The target was a glycine cleavage system transcriptional repressor from Gammaproteobacteria, possibly a single domain of it, and the binder was a 66-residue miniprotein.

Target sequence: MLIVMKRTNAQNQKAMPATVWVKVEVNDSPHIIERFTNLFHCHNMNIAELVSKTQPAEGDIPPRLHIQISAHSPASQNSSIIEHAFYQLCTELNAQGSISVVNYPQHDSRMES

Starting binder: QNYYYLKLRAYRKDGKRYFDVIIMDKDGKIRRYNFSKDENGKIRPEEFDLDAEEIRFIKLFISYFQ

Backbone model:
Amino acid sequence: MLIVMKRTNAQNQKAMPATVWVKVEVNDSPHIIERFTNLFHCHNMNIAELVSKTQPAEGDIPPRLHIQISAHSPASQNSSIIEHAFYQLCTELNAQGSISVVNYPQHDSRMES
Amino acid sequence: QNYYYLKLRAYRKDGKRYFDVIIMDKDGKIRRYNFSKDENGKIRPEEFDLDAEEIRFIKLFISYFQ
Repeated sequence: MLIVMKRTNAQNQKAMPATVWVKVEVNDSPHIIERFTNLFHCHNMNIAELVSKTQPAEGDIPPRLHIQISAHSPASQNSSIIEHAFYQLCTELNAQGSISVVNYPQHDSRMES
Repeated sequence: QNYYYLKLRAYRKDGKRYFDVIIMDKDGKIRRYNFSKDENGKIRPEEFDLDAEEIRFIKLFISYFQ
């Protein structure tokens, strides 16, 4: 699978909220989802949506997890930090992943407290 | 893992935060839940037909939103 990395030009941007969207495919094992949700939590991001689908085992193919997460940043963040951390976690878990970051010009506090 | 599909979503409506949870088990049966804080500020997934692991995970997810 070709991993497509999307990167916003977050360098020199003013403080703006951002939306991060990830897709992950990985062999199913305990606590995989929590590893990714903790990643976002540790980077002060609020998860808006999480979808997890289990692909059952077929023959010699082990069961796979397909995870999609969207999260919002309430303030300016250097997106390369979360992108790097995300790909490091994918490598640690032998997971295939992609991440996209979209910056918005205004705060949307309706997705936070 | 006792579910085939799990979706969690947090959103706000009229200034109040809600949590949608959709669970599909291996038989394809779908369970749907919507949580929000009561007048005492508590969310109580243990009052629903959810197992202990589901309750633990839902509470973990909710804890990310203070």

The target's site comprised a strand running from N46 to T54, a helix bearing I33, E34, T37 and H41, and the nearby M45 and L65. The binder's first strand paired with the target strand, and its helix lay against the target helix. All structures and binding effects described here were computed, not measured. Each mutant was built on the best design so far and replaced it only if predicted to be better.

## Y4E

Binder Y4 packed against target T54 and shared a backbone hydrogen bond with it. In silico, Y4E left affinity about the same. The binder shifted, and E4 kept the hydrogen bond without the packing, suggesting that the ring contributed little.

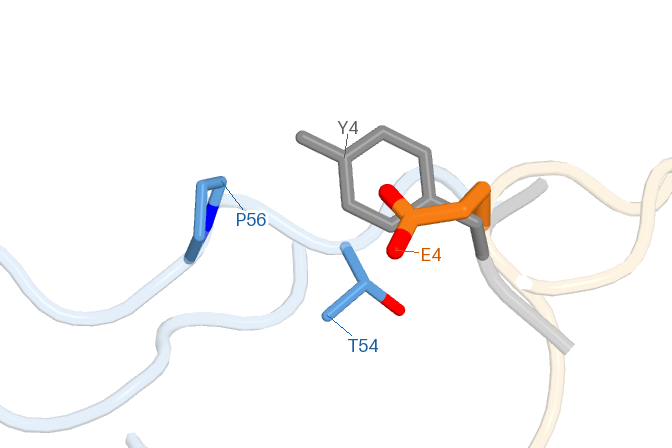
Y4E near target T54 and P56, with the old side chain gray, the new one orange and target residues blue. Dashes in these pictures mark polar contacts in a single prediction; the text counts only contacts that most of the models share.

## R56Y

R56, on the binder's helix, formed a salt bridge with target E34. The predicted outcome of R56Y was a loss of binding. The mutant could not be placed reliably, perhaps because neutral tyrosine could not replace the charge pairing.

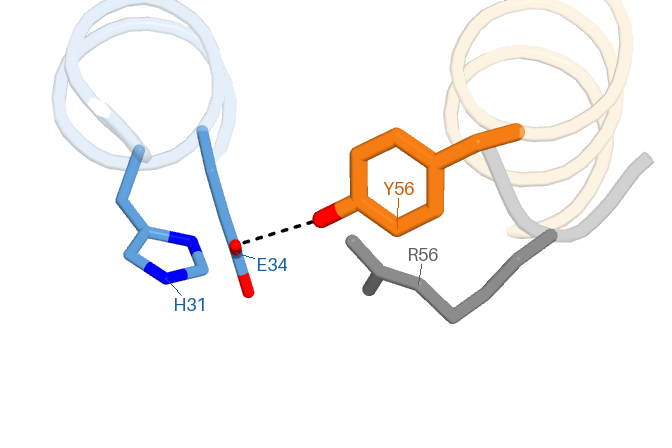
R56Y near target H31 and E34.

## Y5T

Y5, on the binder's first strand, rested on target V51 and K53. Y5T produced essentially unaltered binding in the model. The binder moved and T5 touched only K53, so an aromatic ring seemed dispensable here.

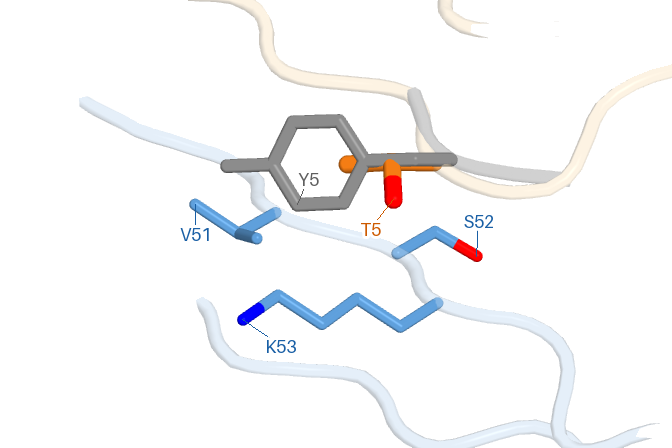
Y5T beside target V51, S52 and K53.

## Y5W/L8W/Q66N

Binder Y5 lay on target V51 and K53, L8 paired its backbone with target L50, and the terminal Q66 had no stable contact. Predicted affinity following Y5W/L8W/Q66N decreased sharply, and no dependable binding geometry emerged. Two bulky tryptophans may have crowded the pairing strand, though no single mutation could be blamed.

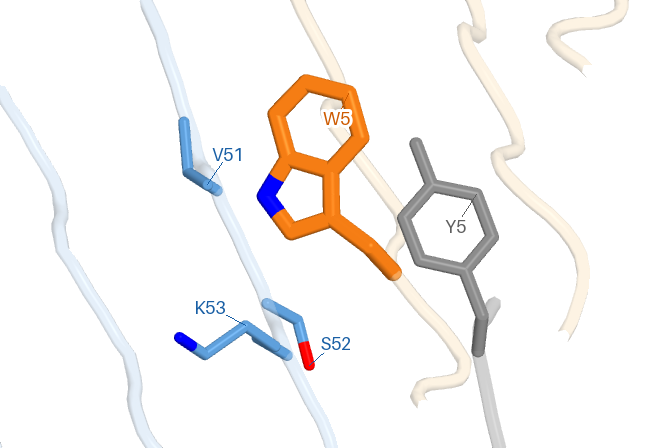
Y5W beside target V51, S52 and K53.

## Y5H/L6F/R17L

Next to binder Y5 and its contacts with target V51 and K53, L6 hydrogen-bonded through its backbone to target S52. R17, on the binder's second strand, made no lasting contact. In silico, Y5H/L6F/R17L lowered affinity greatly. The complex became uncertain, and the three effects could not be separated.

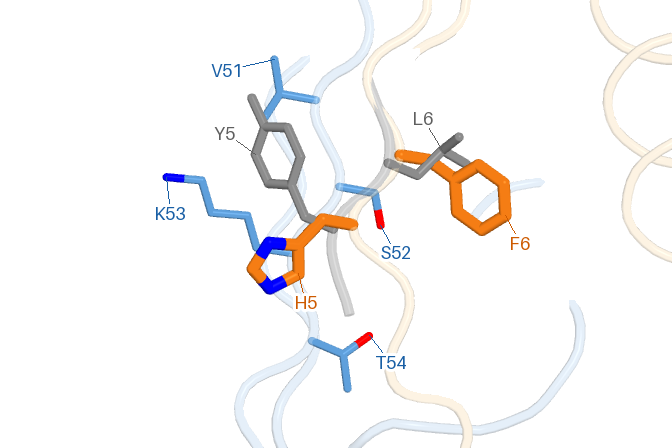
Y5H and L6F along target residues V51 to T54.

## L6F

This mutant changed only L6, the backbone partner of target S52. The computed outcome of L6F was a loss of binding, with no convincing placement on the target. Phenylalanine may have been too large for the space leucine filled. The drop was smaller than with Y5H/L6F/R17L, suggesting that the other mutations had added to it.

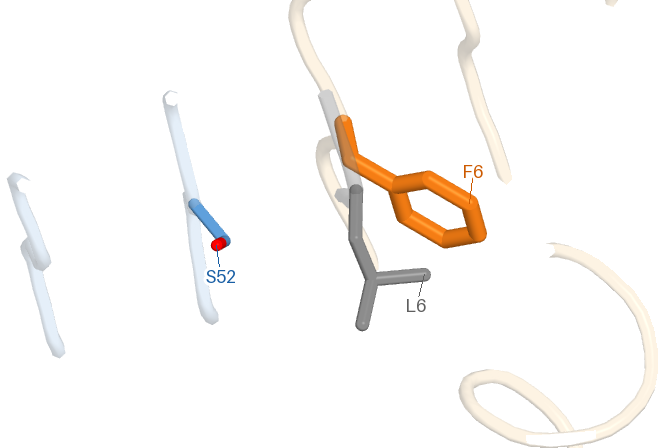
L6F opposite target S52.

## K7N

Binder K7 lay across target E49 and V51 and formed a salt bridge with E49. K7N produced weaker predicted binding and left the binder's position unresolved. Short, neutral asparagine probably supplied neither the charge for E49 nor the hydrocarbon stem to cover V51.

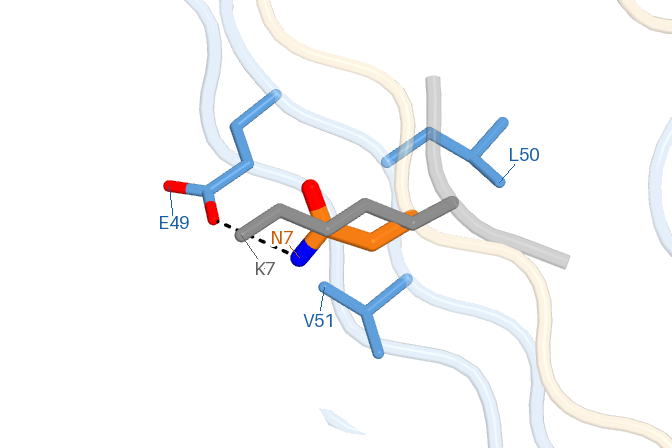
K7N beside target E49, L50 and V51.

## L6N

Binder L6 met the target through its backbone bond to S52. Modelled affinity following L6N decreased steeply, and no credible complex formed. Asparagine is close to leucine in size but polar and less suited to strands, so hydrophobic support of the strand probably mattered.

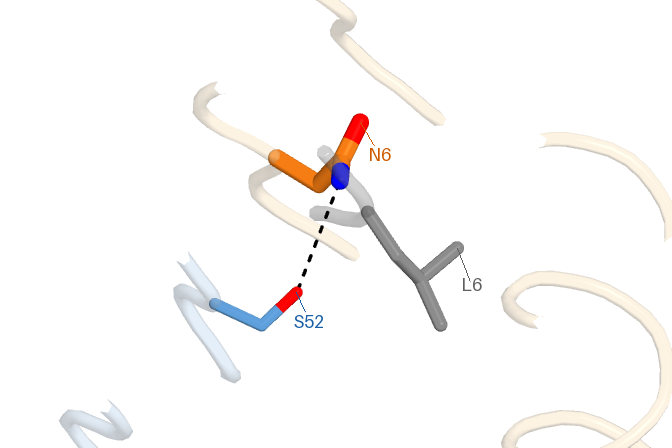
L6N opposite target S52.

## L8V

Binder L8 shared a backbone hydrogen bond with target L50. In silico, L8V raised affinity, and this mutant became the best design so far. V8 kept the bond while the binder settled differently. Valine is smaller and favors strands, which may have let the paired strands fit better.

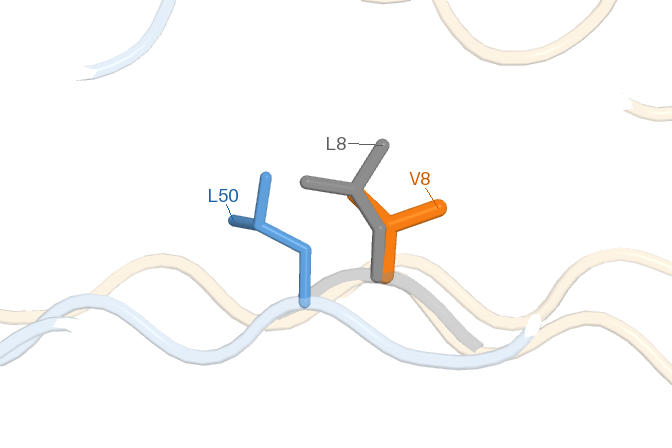
L8V opposite target L50, with the two binders superposed.

## R12E

R12, further along the binder's first strand, had no persistent target contact. The predicted outcome of R12E was a large gain in binding, and the mutation was carried forward. E12 made no stable contact either, but the binder repositioned, bringing its F61 against target I33, L50 and S52. Binder Y3 lost a backbone hydrogen bond to T54, F57 left I33, and the R56 salt bridge to E34 disappeared. The charge reversal presumably acted indirectly, by a route the contacts did not reveal.

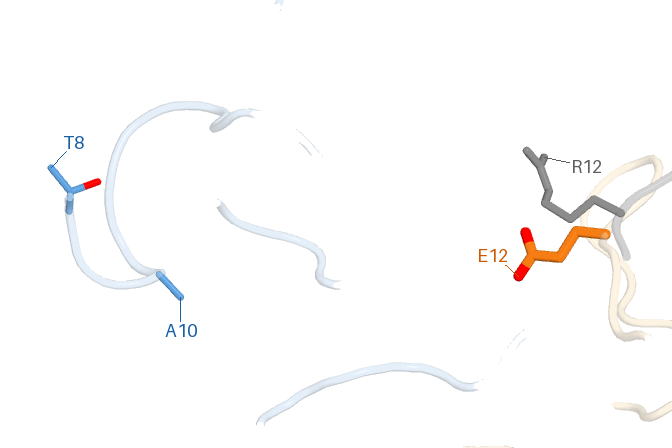
R12E near target T8 and A10.

## Y4V/Y5K/Y64L

Binder Y4 now packed on target T54 and P56, and Y5 on V51 and K53. Y64, on the binder's helix, covered target I33, E34, T37 and L50, with a backbone hydrogen bond to H41. Y4V/Y5K/Y64L produced tighter modelled binding, and all three mutations were kept.

V4 retained the backbone bond to T54, K5 touched V51, and L64 preserved the tyrosine's contacts except L50. Binder Y3 came to rest on T54, while F61 withdrew from I33, L50 and S52. Slimmer side chains may have eased the fit, but none could be credited individually.

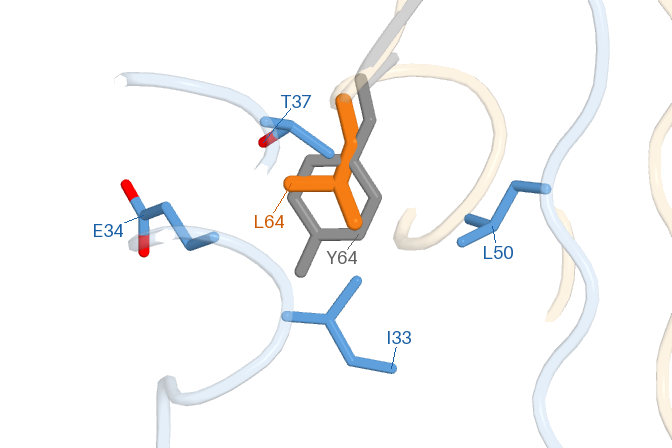
Y64L among target I33, E34, T37 and L50.

## L6H

Binder L6 was still paired with target S52. With the best design so far as reference, predicted affinity following L6H decreased greatly. H6 kept the backbone bond and binder F61 regained its contacts, but Y3 left target T54 and L64 left I33. Like phenylalanine and asparagine, histidine apparently lacked the aliphatic shape needed to support this strand.

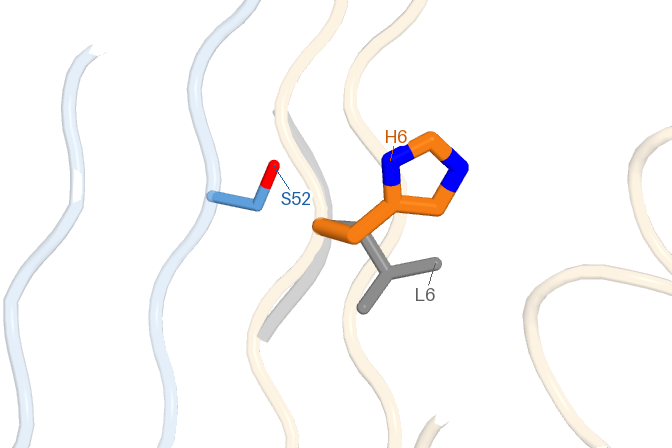
L6H opposite target S52.

## L60R

L60, on the binder's helix, had initially touched target E34 but no longer had a regular partner. In silico, L60R raised affinity, and it joined the best design so far. R60 had no regular partner either, so contacts did not explain the gain. Arginine may have suited an exposed position or offered longer-range attraction to E34.

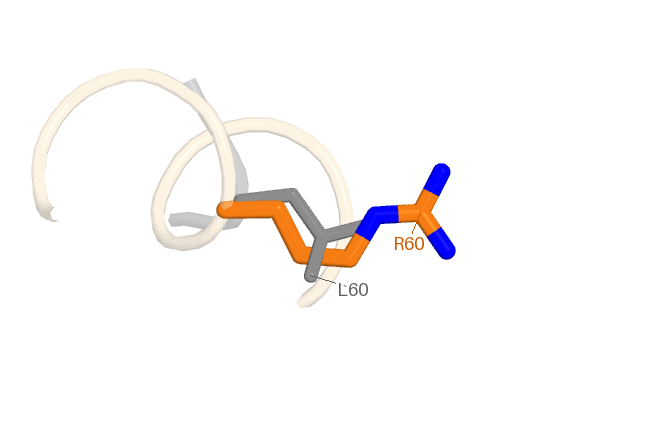
L60R, with no target residue close enough to be drawn.

## K5V

In the best design so far, binder K5 reached both V51 and K53 of the target. The computed outcome of K5V was a severe loss of binding, with no trustworthy placement. Lysine's reach or polarity may have mattered, although similarly shaped threonine had been tolerated in the starting binder. The requirement might therefore have depended on the surrounding mutations.

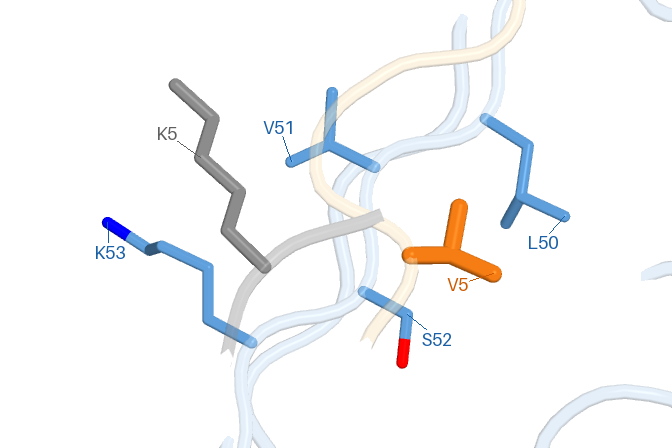
K5V superposed on the earlier complex, beside target residues L50 to K53.

## Q66L

The binder's last residue, Q66, by now hydrogen-bonded to target H41. Q66L produced weaker predicted binding. L66 packed against H41 but could not offer a side-chain hydrogen bond, which suggested a preference for a polar group.

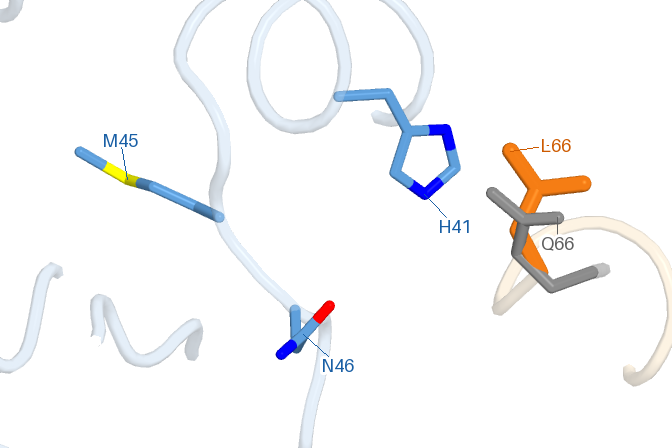
Q66L near target H41, M45 and N46.

## F65S

F65, just past the binder's helix, packed against target I47, E49 and L50. Modelled affinity following F65S decreased sharply, and the binder found no well-defined position. Small, polar serine probably left this largely hydrophobic patch unfilled.

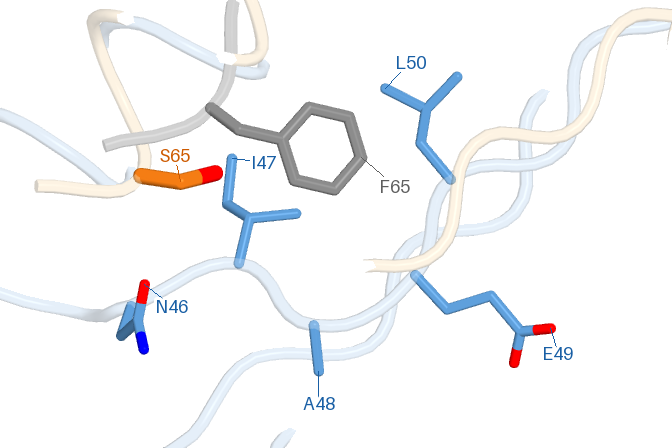
F65S beside target residues N46 to L50.

## F65H

This mutant put a different ring in place of binder F65, against target I47, E49 and L50. In silico, F65H lowered affinity greatly, again without a reliable complex. A ring alone seemed insufficient, with the patch apparently needing phenylalanine's larger, nonpolar surface.

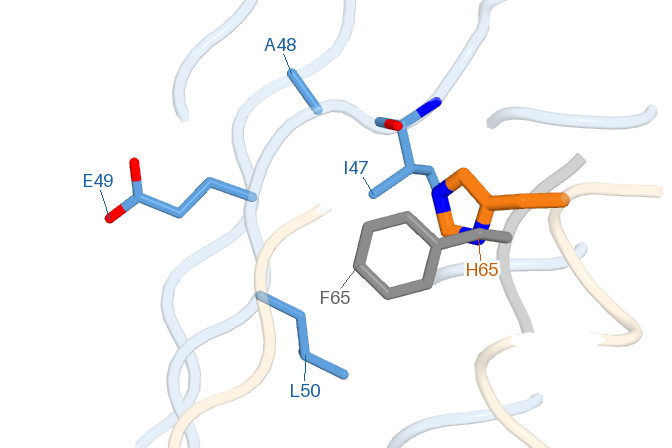
F65H superposed on the earlier complex, beside target residues I47 to L50.

## Q66N

Here binder Q66, the hydrogen-bonding partner of target H41, was shortened by one carbon. The predicted outcome of Q66N was no real change in binding, so glutamine stayed. N66 packed on target H41 and N46 and hydrogen-bonded to N46 and the backbone of M45 and I47. Either amide seemed able to find polar partners, and the additional contacts brought no evident benefit.

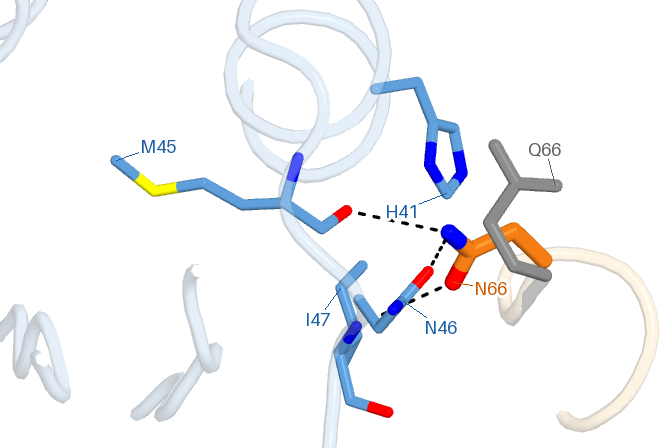
Q66N among target H41, M45, N46 and I47.

## Q1N

Binder Q1 had originally hydrogen-bonded to target T54 but no longer held any contact. Q1N produced essentially unaltered binding in the model and was not kept. N1 also remained unengaged, as might be expected of a conservative change at a loose end.

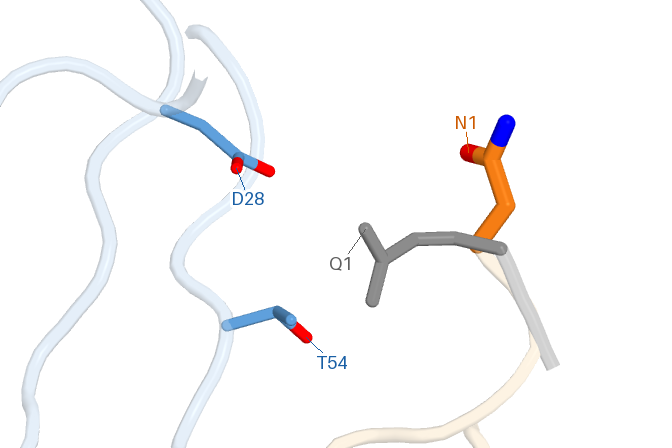
Q1N near target D28 and T54.

## What the target favored

The best design overall carried Y4V/Y5K/L8V/R12E/L60R/Y64L. It was predicted to bind far better than the starting binder, and its interface was modelled with confidence.

Final binder: QNYVKLKVRAYEKDGKRYFDVIIMDKDGKIRRYNFSKDENGKIRPEEFDLDAEEIRFIKRFISLFQ

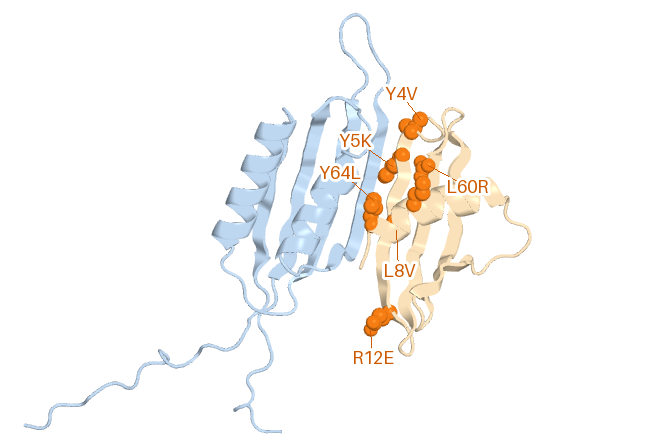
The final complex, with the target pale blue, the binder pale orange and the mutated side chains as orange spheres.

The predictions favored a binder that extended the target's sheet, with the backbones of V4, L6, V8 and A10 paired to target T54, S52, L50 and A48, and Y3 lying on S52 and T54. Along this strand they preferred leucine at position 6, valine over leucine at 8, and lysine at 7 to pair with target E49. Lysine at 5, over target V51 and K53, was much better than valine in the later design.

At the binder's other end, the models favored a large nonpolar F65 against target I47 and L50 and an amide at 66 near H41, while leucine at 64 sufficed to cover I33, E34 and T37. They also preferred E12 and R60, though neither held a direct contact. The changes they disfavored were aromatic or polar residues at 6, loss of the lysine at 7, small or polar residues at 65, leucine at 66 and, in the starting binder, tyrosine at 56.